Engineer: The target is the KH-like domain of the GTPase Der from Hahella chejuensis.

Target sequence: AKWSTNQLTTLLEDAVSQHQPPMVNGRRIKLRYAHQGGSNPPLIIVHGNQTDALPNSYKRYLENTFRKVLKVVGTPIRFEFRSGE

Starting nanobody, numbered sequentially along the chain: QLQLVESGGGLVQAGGSLRLSCTASGSSFAMGWFRQGPGKEREFVAVILPRSGSTYYVDSVKGRFTISRDNAKNTLYLQMNSLKSEDTAVYYCAAIKLGIGVTMYWGKGTRVTVSS

Predicted complex (target, then binder):
């Protein structure tokens, strides 16, 4: 399946609004947008700052939210978190 | 503990329309519809994110089905137009709540039968 950058970014924004990423080094990790970088399995790429500092629990929160909303139950979703734009 | 109650299912001729409703007992992060046809696994149909209003559809229903929500009534709708025999299924309302984990709630389902 393919999803647009707008669809994925809107989902990301809603997920972040429900449960914010933590503070790291006195600054909140900001997640800016998401897009699909591949298929088989789907790859969701999330861009922001300080993304290598995201706790595994927060990454799992995002993965579970995306999986349930985007109907990829039973299909692995891969995530990459990239800093900078 | 979120309660979901579907209604609006029934018999309809191919090419016809039905509108399904689902009343929720509280708010949720996302609400949607799934369906299970005879001898098949439950499949995704459509979802709406109440905060943003964003919608997502399975390709087979795009242009024919419209998901919407009445925020004041916590009621989810699925307008199904140009129905086909392959749309025959039990349609389930679903909701996603975010908290400690991600929890999915299901209604009991409403049957839709499309006659050829």
């Amino acid at each position: 399946a393919k999803w647009s950058t707008n669809q994925l970014t809107t989902l990301l924004e809603d997920a972040v609004s429900q449960h914010q990423p933590p503070m790291v080094n006195g600054r909140r990790i900001k997640l800016r947008y998401a897009h699909q970088g591949g298929s088989n399995p789907p790859l969701i790429i999330v861009h922001g700052n300080q993304t290598d500092a995201l706790p595994n629990s927060y990454k799992r929160y995002l993965e579970n939210t995306f999986r349930k909303v985007l109907k990829v139950v039973g299909t692995p979703i891969r995530f990459e978190f990239r800093s900078g734009e | 503990q979120l309660q979901l109650v579907e209604s609006g299912g029934g018999l309809v001729q191919a090419g016809g329309s039905l509108r399904l409703s689902c009343t929720a007992s509280g708010s949720s992060f996302a609400m949607g519809w799934f369906r299970q046809g005879p001898g098949k696994e439950r499949e995704f149909v459509a979802v709406i994110l109440p905060r943003s209003g964003s919608t997502y559809y399975v390709d087979s229903v795009k242009g024919r089905f419209t998901i919407s929500r009445d925020n004041a009534k916590n009621t989810l709708y699925l307008q199904m137009n140009s129905l086909k025999s392959e749309d025959t299924a039990v349609y389930y309302c679903a909701a996603i709540k975010l908290g400690i984990g991600v929890t999915m709630y299901w209604g009991k389902g409403t049957r839709v039968t499309v006659s050829s």

Analyst: Every structure and outcome here is a computed prediction, and none rests on measured binding.

Engineer: The first trial changes the binder's proline 50 to valine, leucine 98 to threonine and glycine 99 to serine. What happens?

Analyst: The modelled interaction gets much stronger, and this becomes the running best. Leu98 lay against the target's Gln18, Tyr61 and Thr65. The smaller, polar Thr98 keeps Tyr61 and makes a backbone hydrogen bond to target His19, which Ser99 grazes. Val50 has no lasting contact. The binder's loop may fit better this way, but no single change can take the credit.

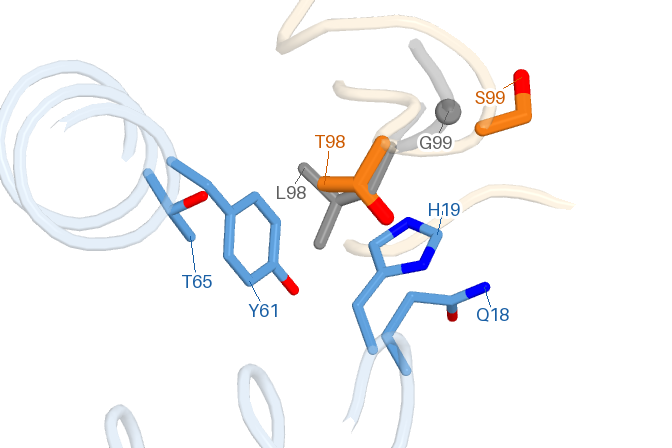
Leucine 98 to threonine and glycine 99 to serine, with old side chains gray, new ones orange, and target Gln18, His19, Tyr61 and Thr65 blue. Each close-up shows one of several predicted models, with close polar atoms joined by dashes; some don't hold up in repeat predictions, and the text doesn't count them.

Engineer: On that design, what about serine 54 to glycine, threonine 98 to asparagine, serine 99 to glycine and isoleucine 100 to proline?

Analyst: Predicted binding is about the same, so the running best stays. Asn98 trades the backbone bond to target His19 for a hydrogen bond to target Tyr61. Elsewhere, binder Phe34 and Phe44 leave target Lys71, while binder Thr55 gains a backbone bond to target Gln7. Gains and losses may cancel.

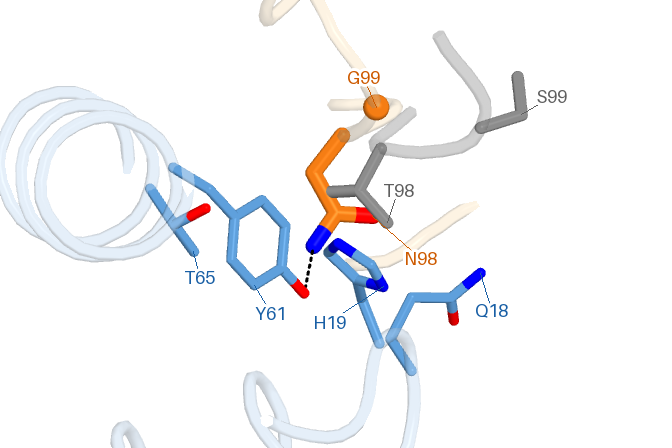
Threonine 98 to asparagine and serine 99 to glycine, with target Gln18, His19, Tyr61 and Thr65.

Engineer: And isoleucine 96 to leucine alone?

Analyst: The design is predicted to bind slightly more tightly, and Leu96 is carried forward. Ile96 touched the target's Lys68 and Val69, whereas leucine, branching farther from the backbone, touches only Lys68. Binder Val102 also loses target Thr65, so the contacts do not explain this small gain.

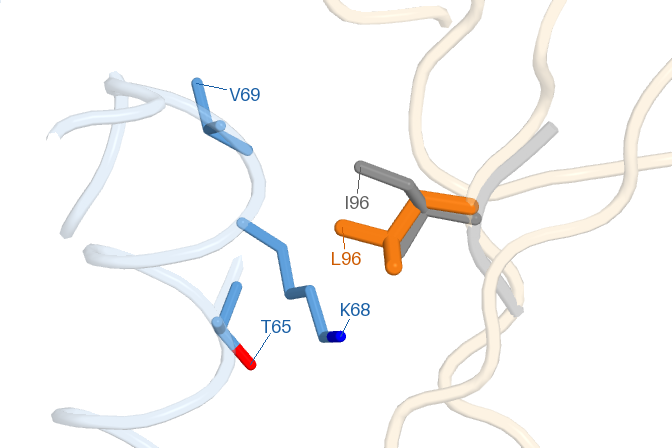
Isoleucine 96 to leucine, with target Thr65, Lys68 and Val69.

Engineer: What comes of serine 28 to threonine, serine 54 to alanine, glycine 101 to aspartate and methionine 104 to glutamate?

Analyst: The modelled interaction holds about level, and none is kept. Like Met104, Glu104 rests against target Lys68, but its negative charge adds salt bridges to that lysine and target Lys71. Ala54 settles against target Thr10. Possibly offsetting this, binder Phe29 loses its hydrophobic contacts with the target's Leu11 and Val69.

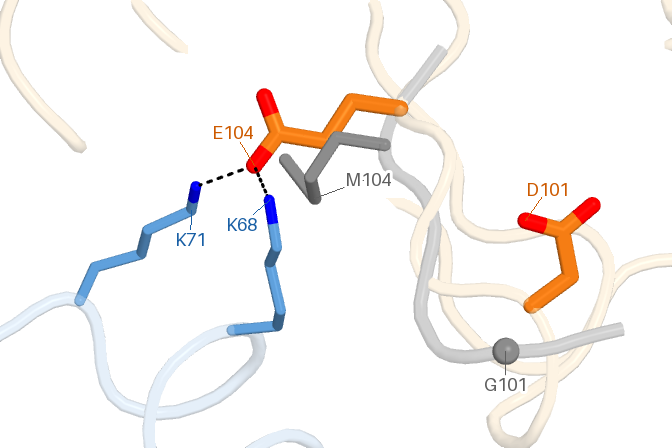
Methionine 104 to glutamate and glycine 101 to aspartate, with target Lys68 and Lys71.

Engineer: Suppose serine 28 to threonine and methionine 104 to glutamate come with lysine 97 to aspartate instead.

Analyst: Predicted binding hardly moves, and the running best stands. Glu104 again pairs with the target's Lys68 and Lys71, while Thr28 and Asp97 make no stable contact and binder Tyr56 loses target Val69. New salt bridges evidently do not guarantee a gain, perhaps because exposed charges are already well satisfied by water.

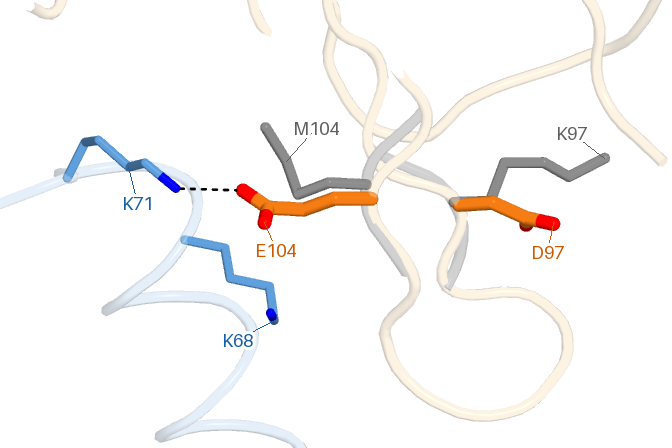
Methionine 104 to glutamate and lysine 97 to aspartate, with target Lys68 and Lys71.

Engineer: What does serine 99 to glycine do by itself?

Analyst: The modelled interaction gets weaker, so serine stays. Ser99 only brushed the target's Gln18 and His19, but with glycine those touches vanish, along with binder Thr98's backbone bond to His19. Glycine may loosen this version of the loop. Any such cost depends on context, since the earlier set containing Gly99 with Asn98 and Pro100 came out level.

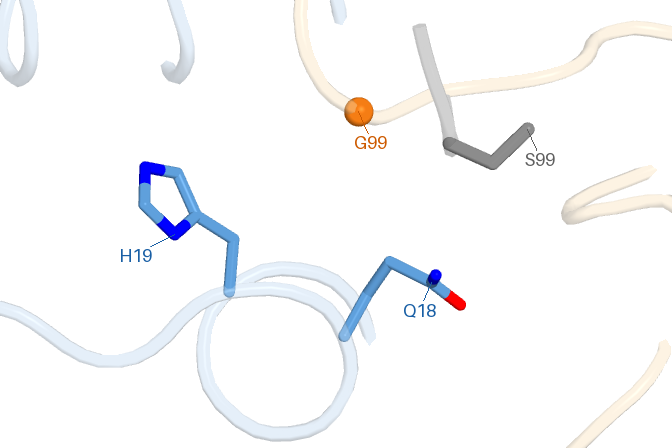
Serine 99 to glycine, with target Gln18 and His19.

Engineer: How about threonine 98 to proline, serine 99 to glycine and methionine 104 to glutamate?

Analyst: That design is predicted to bind more weakly and is set aside. Pro98 leans on target Gln18 but lacks threonine's bond to target His19 and contact with Tyr61. Binder Ser52 also loses its backbone bond to target Asp14. Glu104 forms a salt bridge with target Lys71, apparently too little to compensate. Gly99 was costly alone, so proline's share is unclear.

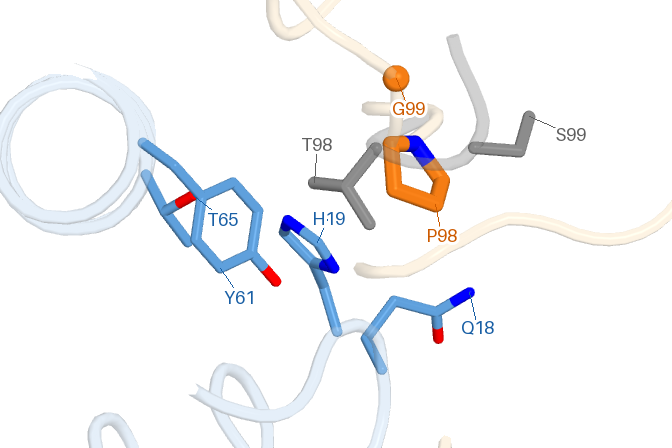
Threonine 98 to proline and serine 99 to glycine, with target Gln18, His19, Tyr61 and Thr65.

Engineer: Take serine 28 to threonine, serine 54 to glycine, threonine 98 to proline and isoleucine 100 to phenylalanine.

Analyst: Binding is predicted to weaken, leaving the running best in place. Where Ile100 had no lasting contact, the Phe100 ring reaches the target's His19, Ser57, Tyr58 and Tyr61. However, the backbone bond from binder position 98 shifts from target His19 to Gln18, and binder Arg51 loses its salt bridge with target Asp14. More contact at one spot need not improve the whole fit.

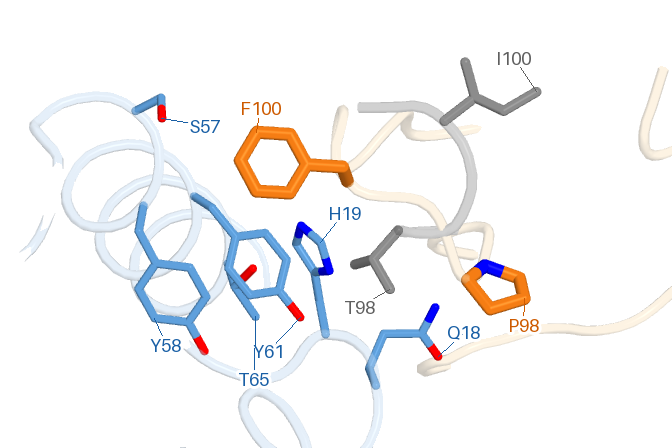
Threonine 98 to proline and isoleucine 100 to phenylalanine, with target Gln18, His19, Ser57, Tyr58 and Tyr61.

Engineer: What follows from arginine 51 to asparagine, leucine 96 to glutamine and valine 102 to tyrosine?

Analyst: The modelled interaction gets much weaker, and the changes are dropped. Arg51 had a salt bridge with target Asp14 and a hydrogen bond to target Ser17, while Leu96 and Val102 lay against target Lys68. The variant cannot be placed reliably on the target, so there are no new contacts to interpret. Lost charge, lost hydrophobic packing and tyrosine's bulk are all possible causes.

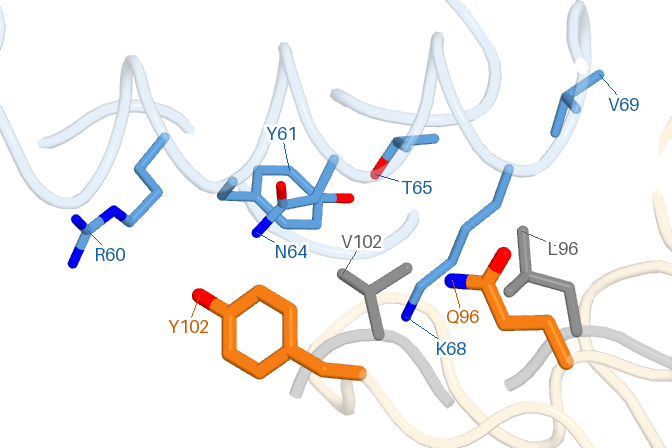
Valine 102 to tyrosine and leucine 96 to glutamine, with target Tyr61, Asn64, Thr65, Lys68 and Val69.

Engineer: What about serine 28 to threonine, lysine 97 to aspartate, glycine 101 to aspartate and methionine 104 to glutamate?

Analyst: This design is predicted to bind more tightly and becomes the running best. Glu104 keeps methionine's contact with target Lys68 and adds a salt bridge to Lys71. Asp101 grazes Lys68, and Thr28 and Asp97 have no steady partner. Binder Ile100 now rests on target His19 and bonds to it through the backbone.

Only Asp101 separates this from the level fifth trial, yet the fourth, which had Asp101 with Lys97 and Ala54, was level too. The acidic changes may work together, reshaping the loop and complementing the target's lysines.

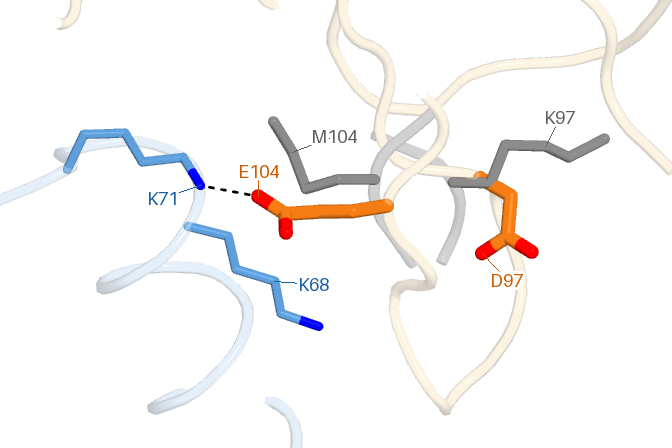
Methionine 104 to glutamate and lysine 97 to aspartate, with target Lys68 and Lys71.

Engineer: From there, what does isoleucine 100 to leucine do?

Analyst: It leaves predicted binding essentially unchanged, and Ile100 stays. Leucine covers the same target residues, His19 and Tyr61, as suits a hydrophobic side chain of equal size. The backbone bond to His19 goes, perhaps balanced by new hydrogen bonds from binder Arg51 to the target's Ser17 backbone and Gln18.

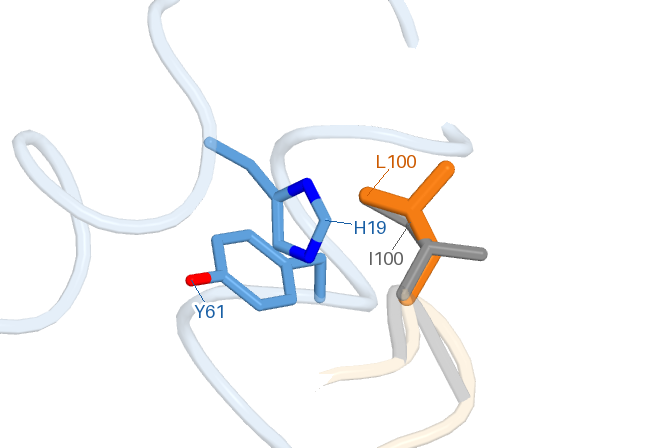
Isoleucine 100 to leucine, with target His19 and Tyr61.

Engineer: And phenylalanine 29 to leucine, leucine 49 to methionine, arginine 51 to histidine and isoleucine 100 to tryptophan?

Analyst: The modelled interaction weakens, so none is adopted. Phe29 spanned two target helices, touching Leu11, Asp14, Ala15 and Gln18 on one and Thr65 on the other. Leu29 reaches only Gln18. Met49, His51 and Trp100 each add a contact, though Trp100 loses the backbone bond to target His19. The missing ring at 29 is a plausible cause, but the trial does not isolate it.

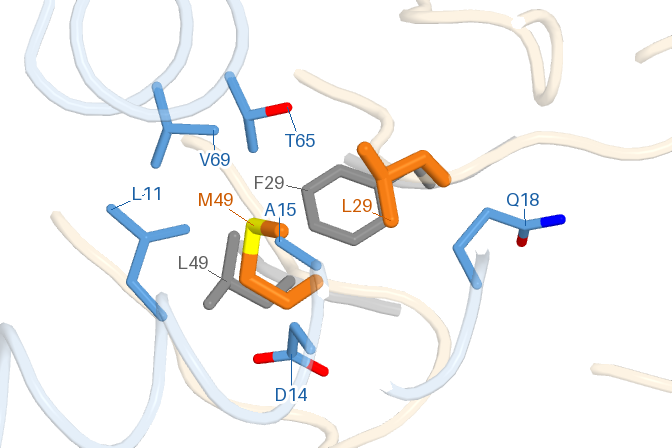
Phenylalanine 29 to leucine and leucine 49 to methionine, with target Leu11, Asp14, Ala15, Gln18, Thr65 and Val69.

Engineer: How does the design fare with threonine 28 to serine, aspartate 97 to lysine, threonine 98 to leucine and isoleucine 100 to methionine?

Analyst: It is predicted to bind far more weakly, and the running best holds. Met100 loses isoleucine's hold on the target's His19 and Tyr61, and binder Val102 loses Tyr61 and its backbone bond to target Lys68. Leu98 touches Tyr61 and still bonds to His19, so that bond alone is not enough. The larger leucine may displace its loop neighbours, though the restored positive charge at 97 could also matter.

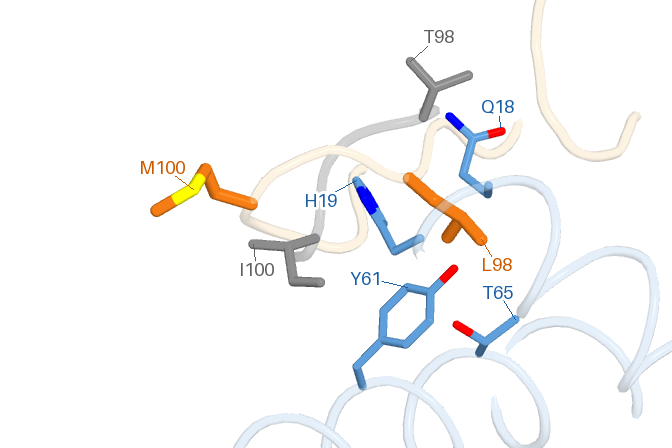
Threonine 98 to leucine and isoleucine 100 to methionine, with target Gln18, His19, Tyr61 and Thr65.

Engineer: What about threonine 98 to asparagine, serine 99 to glycine and isoleucine 100 to proline on this running best?

Analyst: The modelled interaction is about as strong as before, and the changes are not kept. Asn98 preserves threonine's contacts with the target's Gln18 and His19 and adds a backbone bond to Gln18. Pro100 only skims target His19 and Tyr61, without isoleucine's backbone bond. Proline's rigidity might offset glycine's flexibility, which would also fit the second trial.

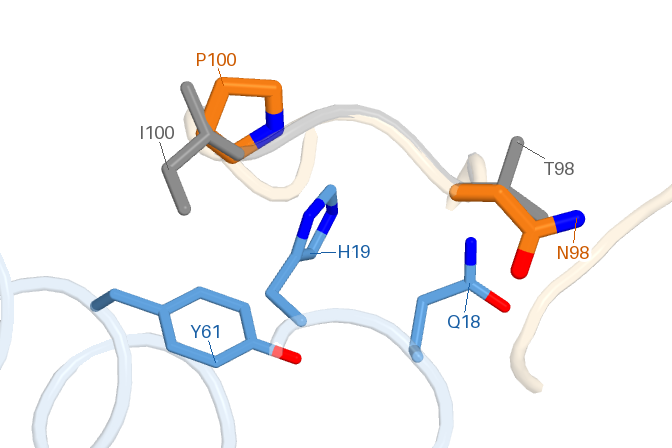
Threonine 98 to asparagine and isoleucine 100 to proline, with target Gln18, His19 and Tyr61.

Engineer: And serine 99 to asparagine alone?

Analyst: No real difference in binding is predicted, so Ser99 remains. Serine lightly touched the target's His19 and Tyr61, and asparagine just brushes His19. With so little direct contact, the position seems able to take another small polar side chain.

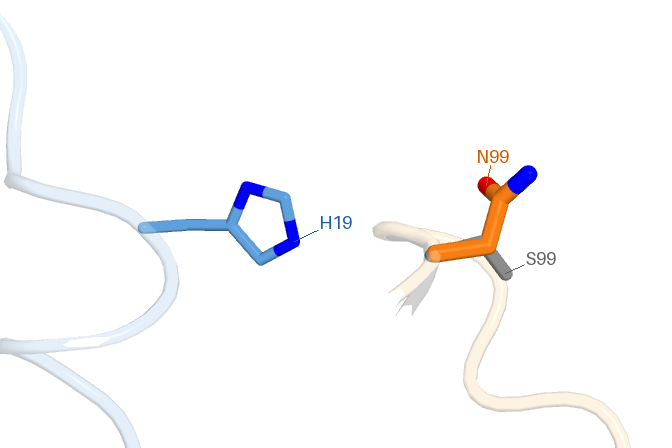
Serine 99 to asparagine, with target His19.

Engineer: Consider leucine 96 to isoleucine, threonine 98 to aspartate, isoleucine 100 to proline and threonine 103 to glutamate.

Analyst: Weaker binding is predicted, and the running best is retained. Ile96 regains target Val69, Asp98 keeps threonine's contacts, and Glu103 only grazes target Lys68. Pro100 gives up target Tyr61 and the backbone bond to His19, while binder Tyr56 comes off the target's Val69 and Leu70. That lost packing may outweigh any benefit from extra negative charge.

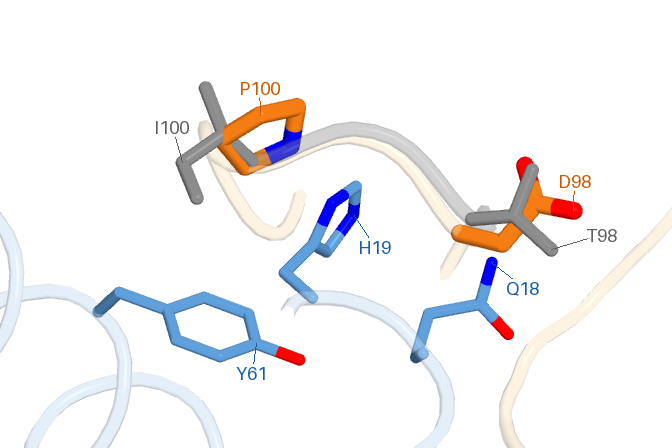
Threonine 98 to aspartate and isoleucine 100 to proline, with target Gln18, His19 and Tyr61.

Engineer: What happens with leucine 49 to isoleucine, arginine 51 to histidine, leucine 96 to glutamine and aspartate 101 to tyrosine?

Analyst: The modelled interaction gets far weaker, and the set is discarded. Ile49 exchanges hydrophobic target Leu11 for charged Asp14, probably a poorer partner. Arg51 lay against the target's Asp14 and Ser17, whereas His51 scarcely reaches Asp14 and Gln18. Gln96 still meets target Lys68, but Tyr101 removes a negative charge near it. Binder Tyr56 also loses its hydrogen bond to the target's Gln7 backbone. These effects cannot be separated.

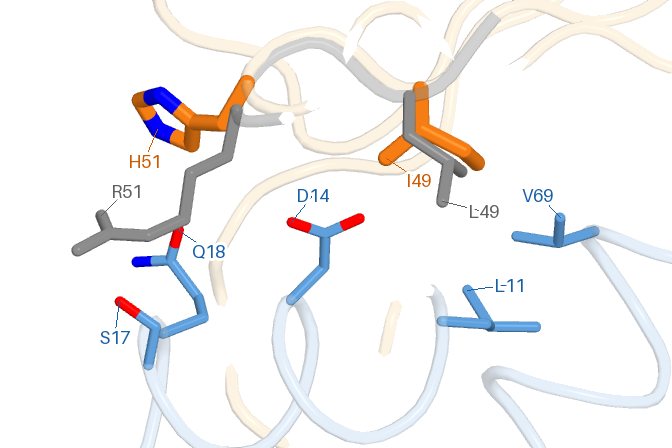
Leucine 49 to isoleucine and arginine 51 to histidine, with target Leu11, Asp14, Ser17, Gln18 and Val69.

Engineer: Which design is best overall?

Analyst: The one from the tenth trial, which is predicted to bind far more tightly than the start, with a confidently modelled interface. It carries Val50, Thr98 and Ser99 from the first trial, Leu96 from the third, and Thr28, Asp97, Asp101 and Glu104 from the tenth.

Final sequence: QLQLVESGGGLVQAGGSLRLSCTASGSTFAMGWFRQGPGKEREFVAVILVRSGSTYYVDSVKGRFTISRDNAKNTLYLQMNSLKSEDTAVYYCAALDTSIDVTEYWGKGTRVTVSS

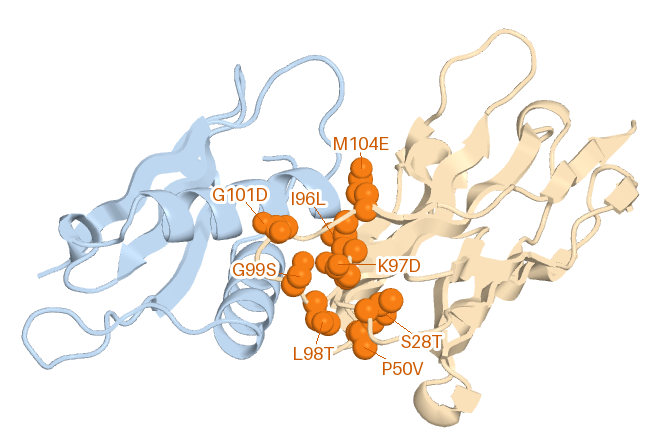
The final complex, with the target pale blue, the binder pale orange, and side chains that differ from the start as orange spheres.

Engineer: What does this target want from a binder?

Analyst: The predictions favor hydrophobic cover for its helices: aromatic Phe29 across target Leu11, Ala15 and Thr65, Leu49 on target Leu11 and Val69, and Tyr56 on target Val69 and Leu70. Beside these, the binder's Arg51 and Ser52 give target Asp14 polar partners.

Around the target's Gln18, His19 and Tyr61, they favor a binder loop that makes backbone hydrogen bonds, with small polar residues at 98 and 99 and isoleucine or leucine at 100. At the target's Lys68 and Lys71, they favor contact from the binder's nonpolar Leu96, Val102, Phe34 and Phe44, plus acidic Glu104, which brings a gain only in the design that also has Asp97 and Asp101.

They argue against glycine at binder position 99 as a lone change. Less certainly, because these came in groups, they disfavor shrinking Phe29, replacing Arg51, glutamine at 96, proline or leucine at 98, and large aromatic side chains at 100 to 102.